# Nanobody design against a Chloroflexota archease

The target is an archease domain-containing protein from Chloroflexota.

Target sequence: MVRPPAFEELDHTADLALLIRGATLPELFVNAARAMFAQMTDQEPGQPAVKRRVRVTGIDVESLLVAWLNELLFLSETKREVYSGFQIHSLSARELRATVKGGPSAELDLLIKSATFHNLTVEAGPEGFQATVVLDV

Starting nanobody, numbered sequentially along the chain: EVQLVESGGGVVQPGGSLRLSCVASRIISNLYFAAWYRQTPGNQRDWLATILLDSRISYADSVKGRFTVSRDNAKNTVYLQMNSLRPEDTALYYCRDLVNDYWGQGTLVTVSS

Here is the predicted structure of the unmutated complex.
Amino acid sequence: MVRPPAFEELDHTADLALLIRGATLPELFVNAARAMFAQMTDQEPGQPAVKRRVRVTGIDVESLLVAWLNELLFLSETKREVYSGFQIHSLSARELRATVKGGPSAELDLLIKSATFHNLTVEAGPEGFQATVVLDV
Amino acid sequence: EVQLVESGGGVVQPGGSLRLSCVASRIISNLYFAAWYRQTPGNQRDWLATILLDSRISYADSVKGRFTVSRDNAKNTVYLQMNSLRPEDTALYYCRDLVNDYWGQGTLVTVSS
Repeated sequence: MVRPPAFEELDHTADLALLIRGATLPELFVNAARAMFAQMTDQEPGQPAVKRRVRVTGIDVESLLVAWLNELLFLSETKREVYSGFQIHSLSARELRATVKGGPSAELDLLIKSATFHNLTVEAGPEGFQATVVLDV
Repeated sequence: EVQLVESGGGVVQPGGSLRLSCVASRIISNLYFAAWYRQTPGNQRDWLATILLDSRISYADSVKGRFTVSRDNAKNTVYLQMNSLRPEDTALYYCRDLVNDYWGQGTLVTVSS
């Protein structure tokens, strides 16, 4: 009689996919950031309130979007903050400048390791833009 | 004071061609991301095309293969080349800045025999 193994590794995903929409490109980026932090916590940022200036670069819209989200994750982790306000000041083909607002984080509901390029395409159409962003959790 | 100015509209016979221009004023930052729309009286604006990069252009099915978008960053200008024009292409044509959400006043294209 052949004994089954004590464990089997099942195929599982630690990914979270978010469909993001925006009528303009800045709105798409703001909505992506808002959606990402909404997954991490349902609590408002703590006190004292903070503002952080953010600058990222990229070679196309998709790389800018990934750089944007990953910079926010880096700031959130290193400062122990969560952000709920986002203002894009400029957005070009290669650079984004923004101010984000937030505060100290409470315990997070979900830890996000990174935003990924997995099947990422910013699509344009009648309603503006959409993209599915896959987050590594 | 912020303006996008469309030009190049006019009257053309079916099968003809026109090139539209959209120029951003100095006060507007560069037109990095732009779209073209058209509108007939009594209808909503129809999306035609969006340019993200010189090689990254999306087209509505109704104009794909006949219309081409291009950009000249030195002139802060986006173009719409319209070929094989049909009577149903008669409309007021608008450009839109997709970063700042500005619209031009439009340029009229009439396709009539």

All structures and binding outcomes here are in silico predictions, not measurements.

## 1. Leu98→Ile

Leu98→Ile, in CDR3, scores far below the template (the best design so far, here the starting nanobody). Leucine packs against target Phe129 and forms a backbone-to-backbone hydrogen bond with target Leu25. Isoleucine keeps the packing but loses the bond, perhaps because its β-branch shifts the main chain.

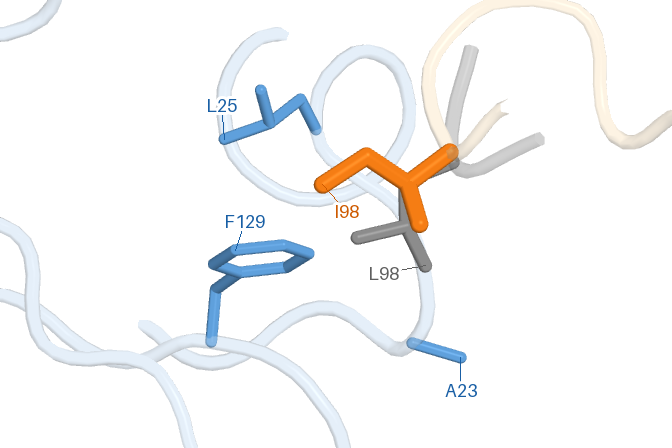
Leu98→Ile beside target Ala23, Leu25 and Phe129, with the old side chain gray, the new one orange and target residues blue. Here and below, any dashes link polar atoms that lie close in one sampled model; a bond that most other predictions lack is treated as absent in the text.

## 2. Thr50→Ala

With Thr50→Ala in CDR2, the mutant falls far below the template. Threonine rests against target Ala124 and Phe129, and alanine may be too small to fill that space. The mutant cannot be docked reliably, so its contacts are unknown.

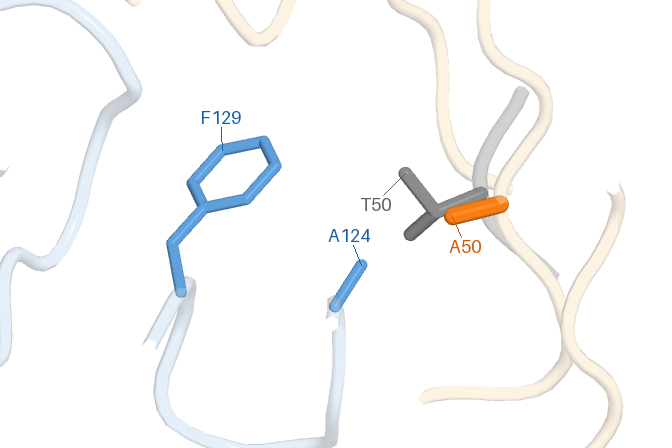
Thr50→Ala with target Ala124 and Phe129.

## 3. Tyr32→Phe

The CDR1 mutation Tyr32→Phe scores level with the template and is not kept. Tyrosine lies against target Ser92, while phenylalanine reaches both Ser92 and Ala93. The hydroxyl appears dispensable.

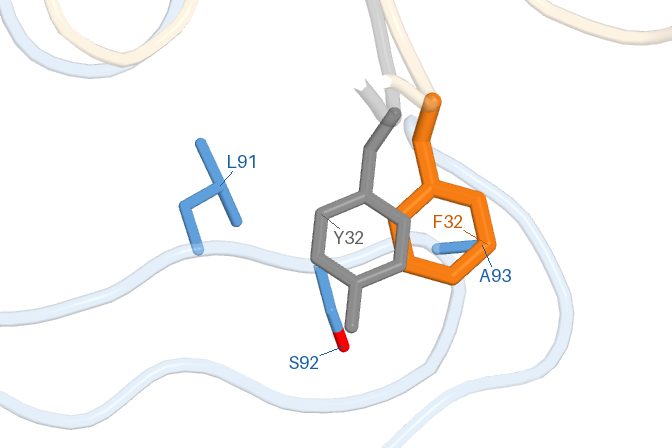
Tyr32→Phe with target Leu91, Ser92 and Ala93.

## 4. Ser58→Thr

Ser58→Thr, in CDR2, makes no real difference, and serine stays. Both side chains only graze target Ala124, so the added methyl seems to find little to do.

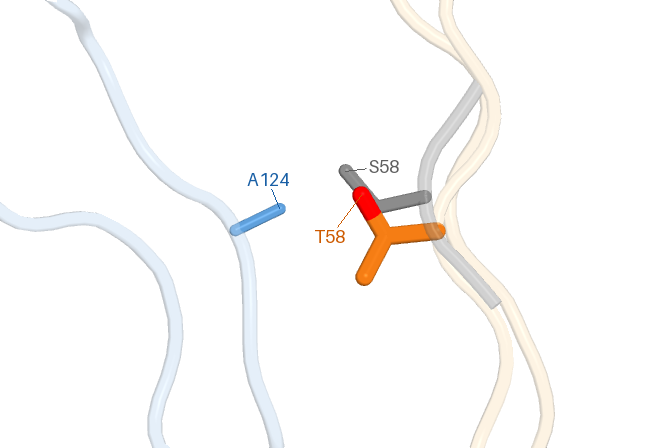
Ser58→Thr with target Ala124.

## 5. Leu98→Pro

Leu98→Pro scores on a par with the template and is set aside. Proline preserves both the Phe129 packing and the backbone bond to target Leu25, presumably through its carbonyl, since it has no amide hydrogen. Binder Arg96 gains a hydrogen bond to the backbone of target Ala23, and binder Val99 meets target Pro26. Comparison with isoleucine suggests that the Leu25 bond matters more than leucine itself.

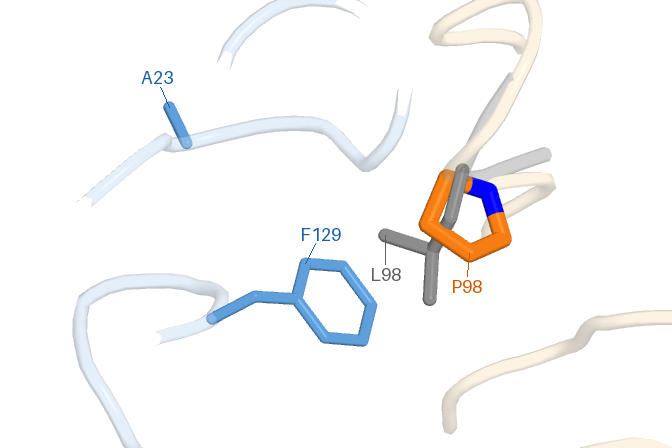
Leu98→Pro with target Ala23 and Phe129.

## 6. Ser58→Gly

Ser58→Gly drops far below the template. The mutant has no trustworthy pose, and serine's faint contact with target Ala124 hardly explains such a loss. Glycine may loosen the binder's strand in a way serine and threonine do not.

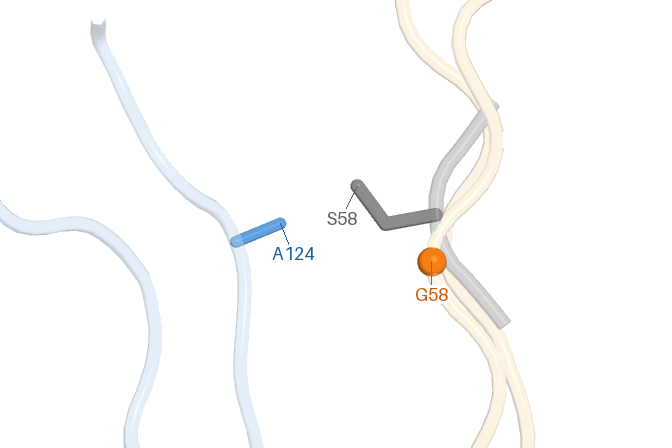
Ser58→Gly with target Ala124.

## 7. Tyr32→Asn

For Tyr32→Asn the result is about even, so the template stands. Asparagine only brushes target Ser92 and Ala93, which suggests that the ring's packing on Ser92 contributes little.

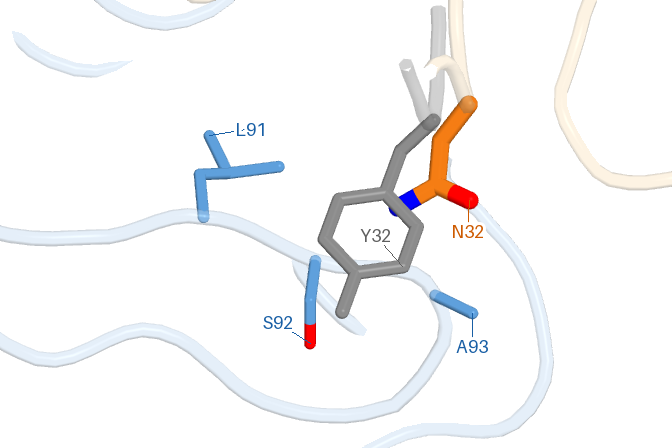
Tyr32→Asn with target Leu91, Ser92 and Ala93.

## 8. Thr50→Glu

The Thr50→Glu mutant scores far below the template. Its placement on the target is uncertain. A carboxylate would probably be costly to bury against the nonpolar target residues Ala124 and Phe129, where threonine sits.

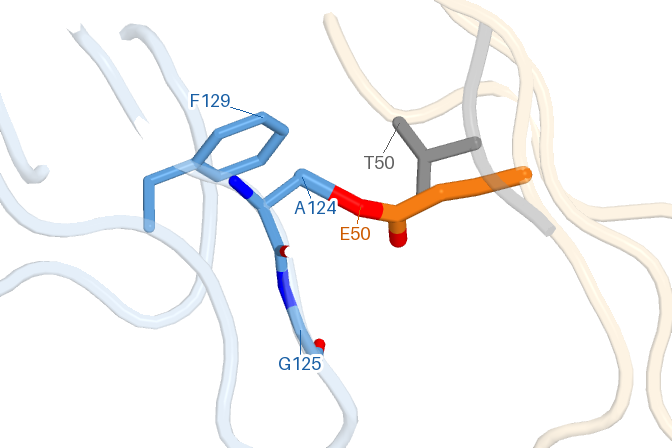
Thr50→Glu with target Ala124, Gly125 and Phe129.

## 9. Tyr32→Asp

Tyr32→Asp scores above the template and is carried forward. Packing on target Ser92 gives way to a hydrogen bond with the backbone of target Ala93. A carboxylate is a good acceptor for a backbone NH, and the similarly sized asparagine makes no such bond, so this interaction is the likely source of the gain.

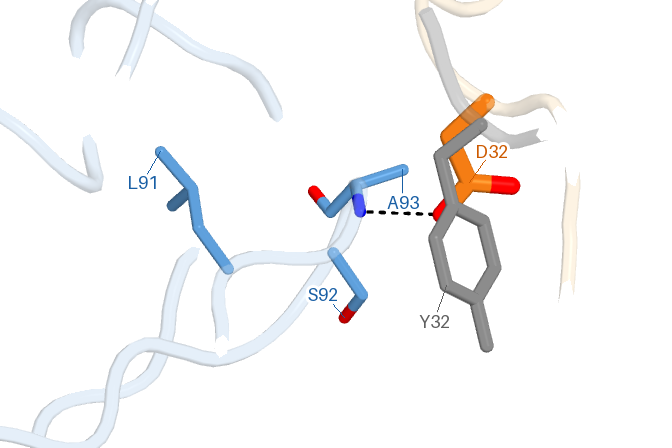
Tyr32→Asp with target Leu91, Ser92 and Ala93.

## 10. Thr50→Met

Thr50→Met lands far below the template, which now carries Asp32. Again no dependable pose emerges. Smaller, charged and longer nonpolar replacements all fare badly, so the space beside target Ala124 and Phe129 seems to call for threonine's compact, branched shape.

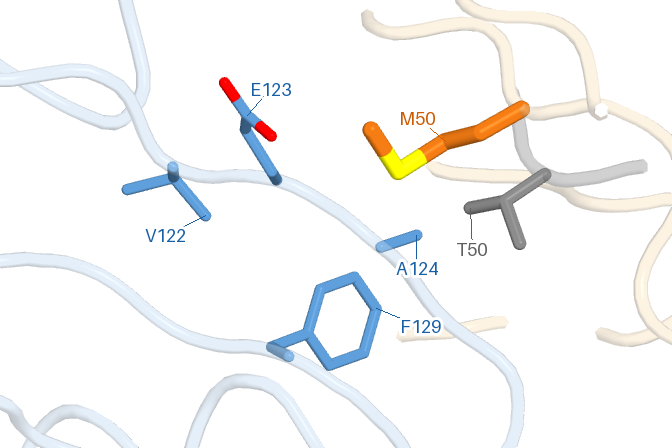
Thr50→Met with target Val122, Glu123, Ala124 and Phe129.

## 11. Asp32→Leu

Asp32→Leu puts the mutant far below the template. Leucine packs against target Ser92 and Ala93, but its side chain cannot replace the hydrogen bond. Binder Phe33 loses those same two residues, binder Arg56 loses its bond to the backbone of target Val122, and binder Asp54 comes close to the like-charged target Glu62. Losing the Ala93 bond may account for part of the drop, and this wider shift for the rest.

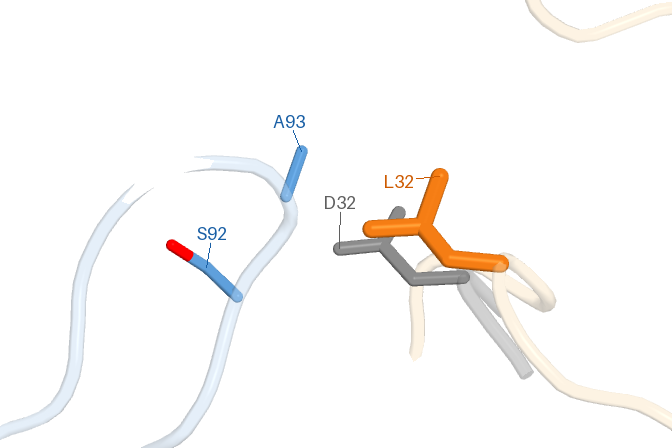
Asp32→Leu with target Ser92 and Ala93.

## 12. Leu52→Phe

Leu52→Phe, in CDR2, scores above the template and takes its place. Leucine contacts only target Phe129, whereas phenylalanine also reaches Val61, Val122 and Ala124. The ring probably covers this hydrophobic patch more fully.

Neighbouring binder residues adjust. Phe33 gains target Val61 and Phe129 while leaving Ser92, Ser58 settles against Ala124, and Thr50 loses Phe129.

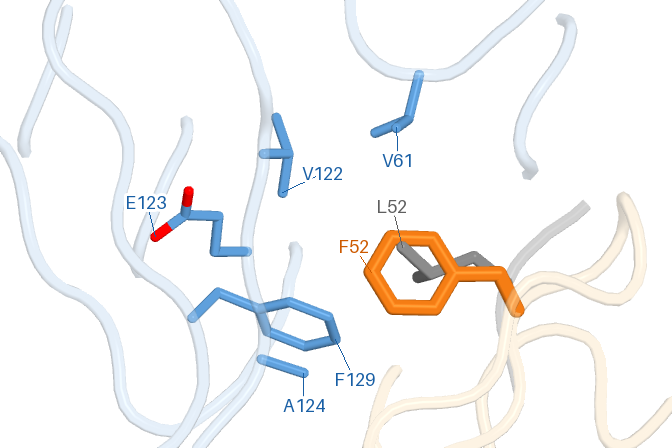
Leu52→Phe with target Val61, Val122, Glu123, Ala124 and Phe129.

## 13. Phe33→Tyr

In CDR1, Phe33→Tyr roughly matches the template and is not adopted. Tyrosine holds on to target Leu25 and Phe129 but gives up Val61 and Ala93. Binder Phe52 also loses Val61, while binder Thr50 regains Phe129. The hydroxyl seems tolerated without adding anything.

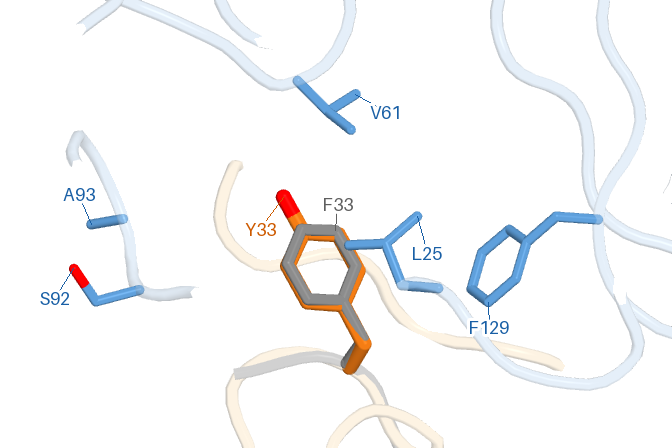
Phe33→Tyr with target Leu25, Val61, Ser92, Ala93 and Phe129.

## 14. Phe52→Trp

Phe52→Trp scores below the template. Tryptophan retains all of phenylalanine's partners and adds target Glu123, but binder Ser58 no longer packs on target Ala124. The larger ring may overfill a site that leucine underfills.

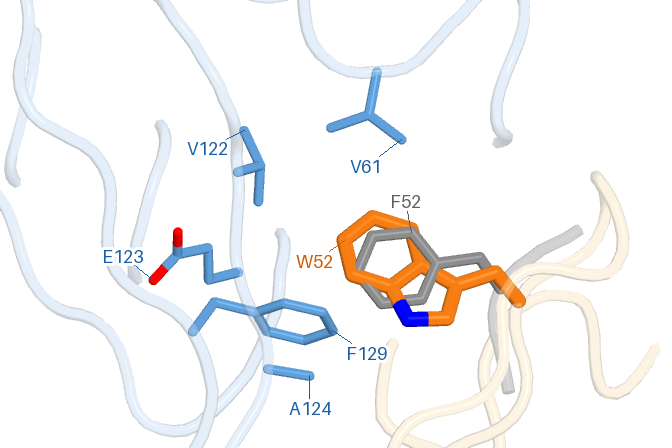
Phe52→Trp with target Val61, Val122, Glu123, Ala124 and Phe129.

## 15. Asp101→Tyr

The CDR3 mutant Asp101→Tyr comes in far below the template. Both residues pack against target Thr24, so the contacts leave the loss unexplained. Aspartate's size or charge might help hold the loop in shape.

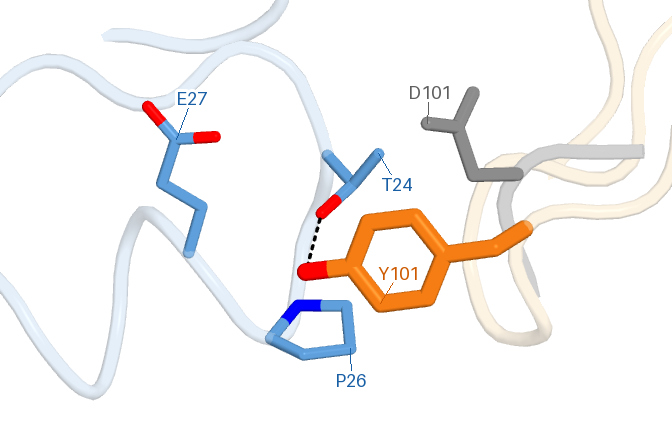
Asp101→Tyr with target Thr24, Pro26 and Glu27.

## 16. Leu53→Ala

With Leu53→Ala in CDR2, the mutant rises above the template and replaces it. Alanine touches target Ala93, as leucine does. Binder Trp47 gains contact with target Ala124 and binder Thr50 with Phe129, while binder Phe33 leaves Ala93. Trimming the side chain may let the nanobody seat more snugly.

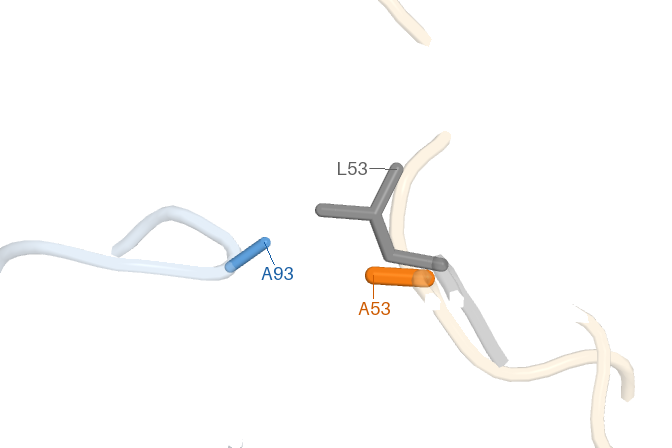
Leu53→Ala with target Ala93.

## 17. Asp32→Glu

Asp32→Glu scores about the same as the template, so aspartate remains. Glutamate keeps the hydrogen bond to the backbone of target Ala93 and adds packing on Ser92. Binder Phe33 recovers Ala93, but binder Ala53 loses it and binder Thr50 loses Phe129. The carboxylate appears to count for more than the length of the side chain.

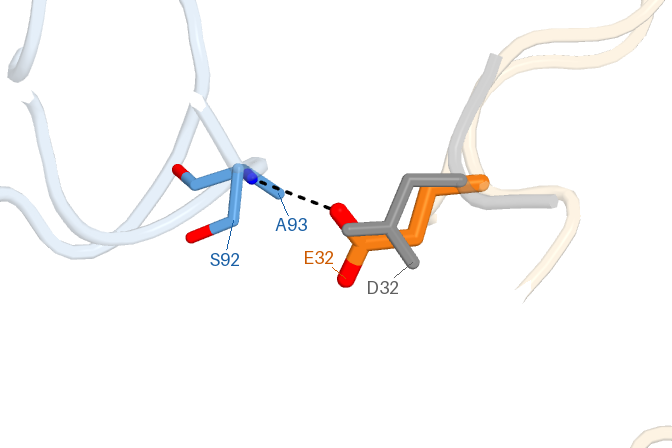
Asp32→Glu with target Ser92 and Ala93.

## Final design

The best design combines Tyr32→Asp, Leu52→Phe and Leu53→Ala. It scores far above the starting nanobody, and its interface is predicted with confidence.

Final sequence: EVQLVESGGGVVQPGGSLRLSCVASRIISNLDFAAWYRQTPGNQRDWLATIFADSRISYADSVKGRFTVSRDNAKNTVYLQMNSLRPEDTALYYCRDLVNDYWGQGTLVTVSS

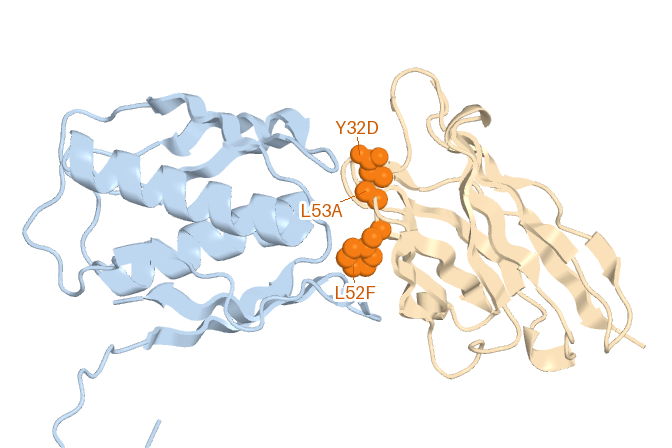
The final complex, with the target pale blue, the binder pale orange and the side chains that differ from the start as orange spheres.

## What the target wants

The predictions favor closely fitted packing around target Phe129, which binder residues 33, 50, 52 and 98 all touch. Position 52 does best as phenylalanine, spanning target Val61 and Val122 to Ala124. Position 33 accepts phenylalanine or tyrosine against target Leu25, and position 50 needs threonine among the residues tried. Binder Trp47, on target Ala124 to Pro126, and Val99, on target Leu91, extend the packing but are untested.

The favored polar contacts mostly involve the target's backbone. An acidic residue at binder position 32 bonds to Ala93, and leucine or proline at 98 preserves the main-chain bond to Leu25. Binder Arg56, also untested, bonds to the Val122 backbone and forms a salt bridge with target Glu62. Elsewhere on the binder, the predictions favor alanine over leucine at 53, serine or threonine at 58, and keeping aspartate at 101.

They weigh against leucine at 32, alanine, glutamate or methionine at 50, tryptophan at 52, glycine at 58, isoleucine at 98 and tyrosine at 101.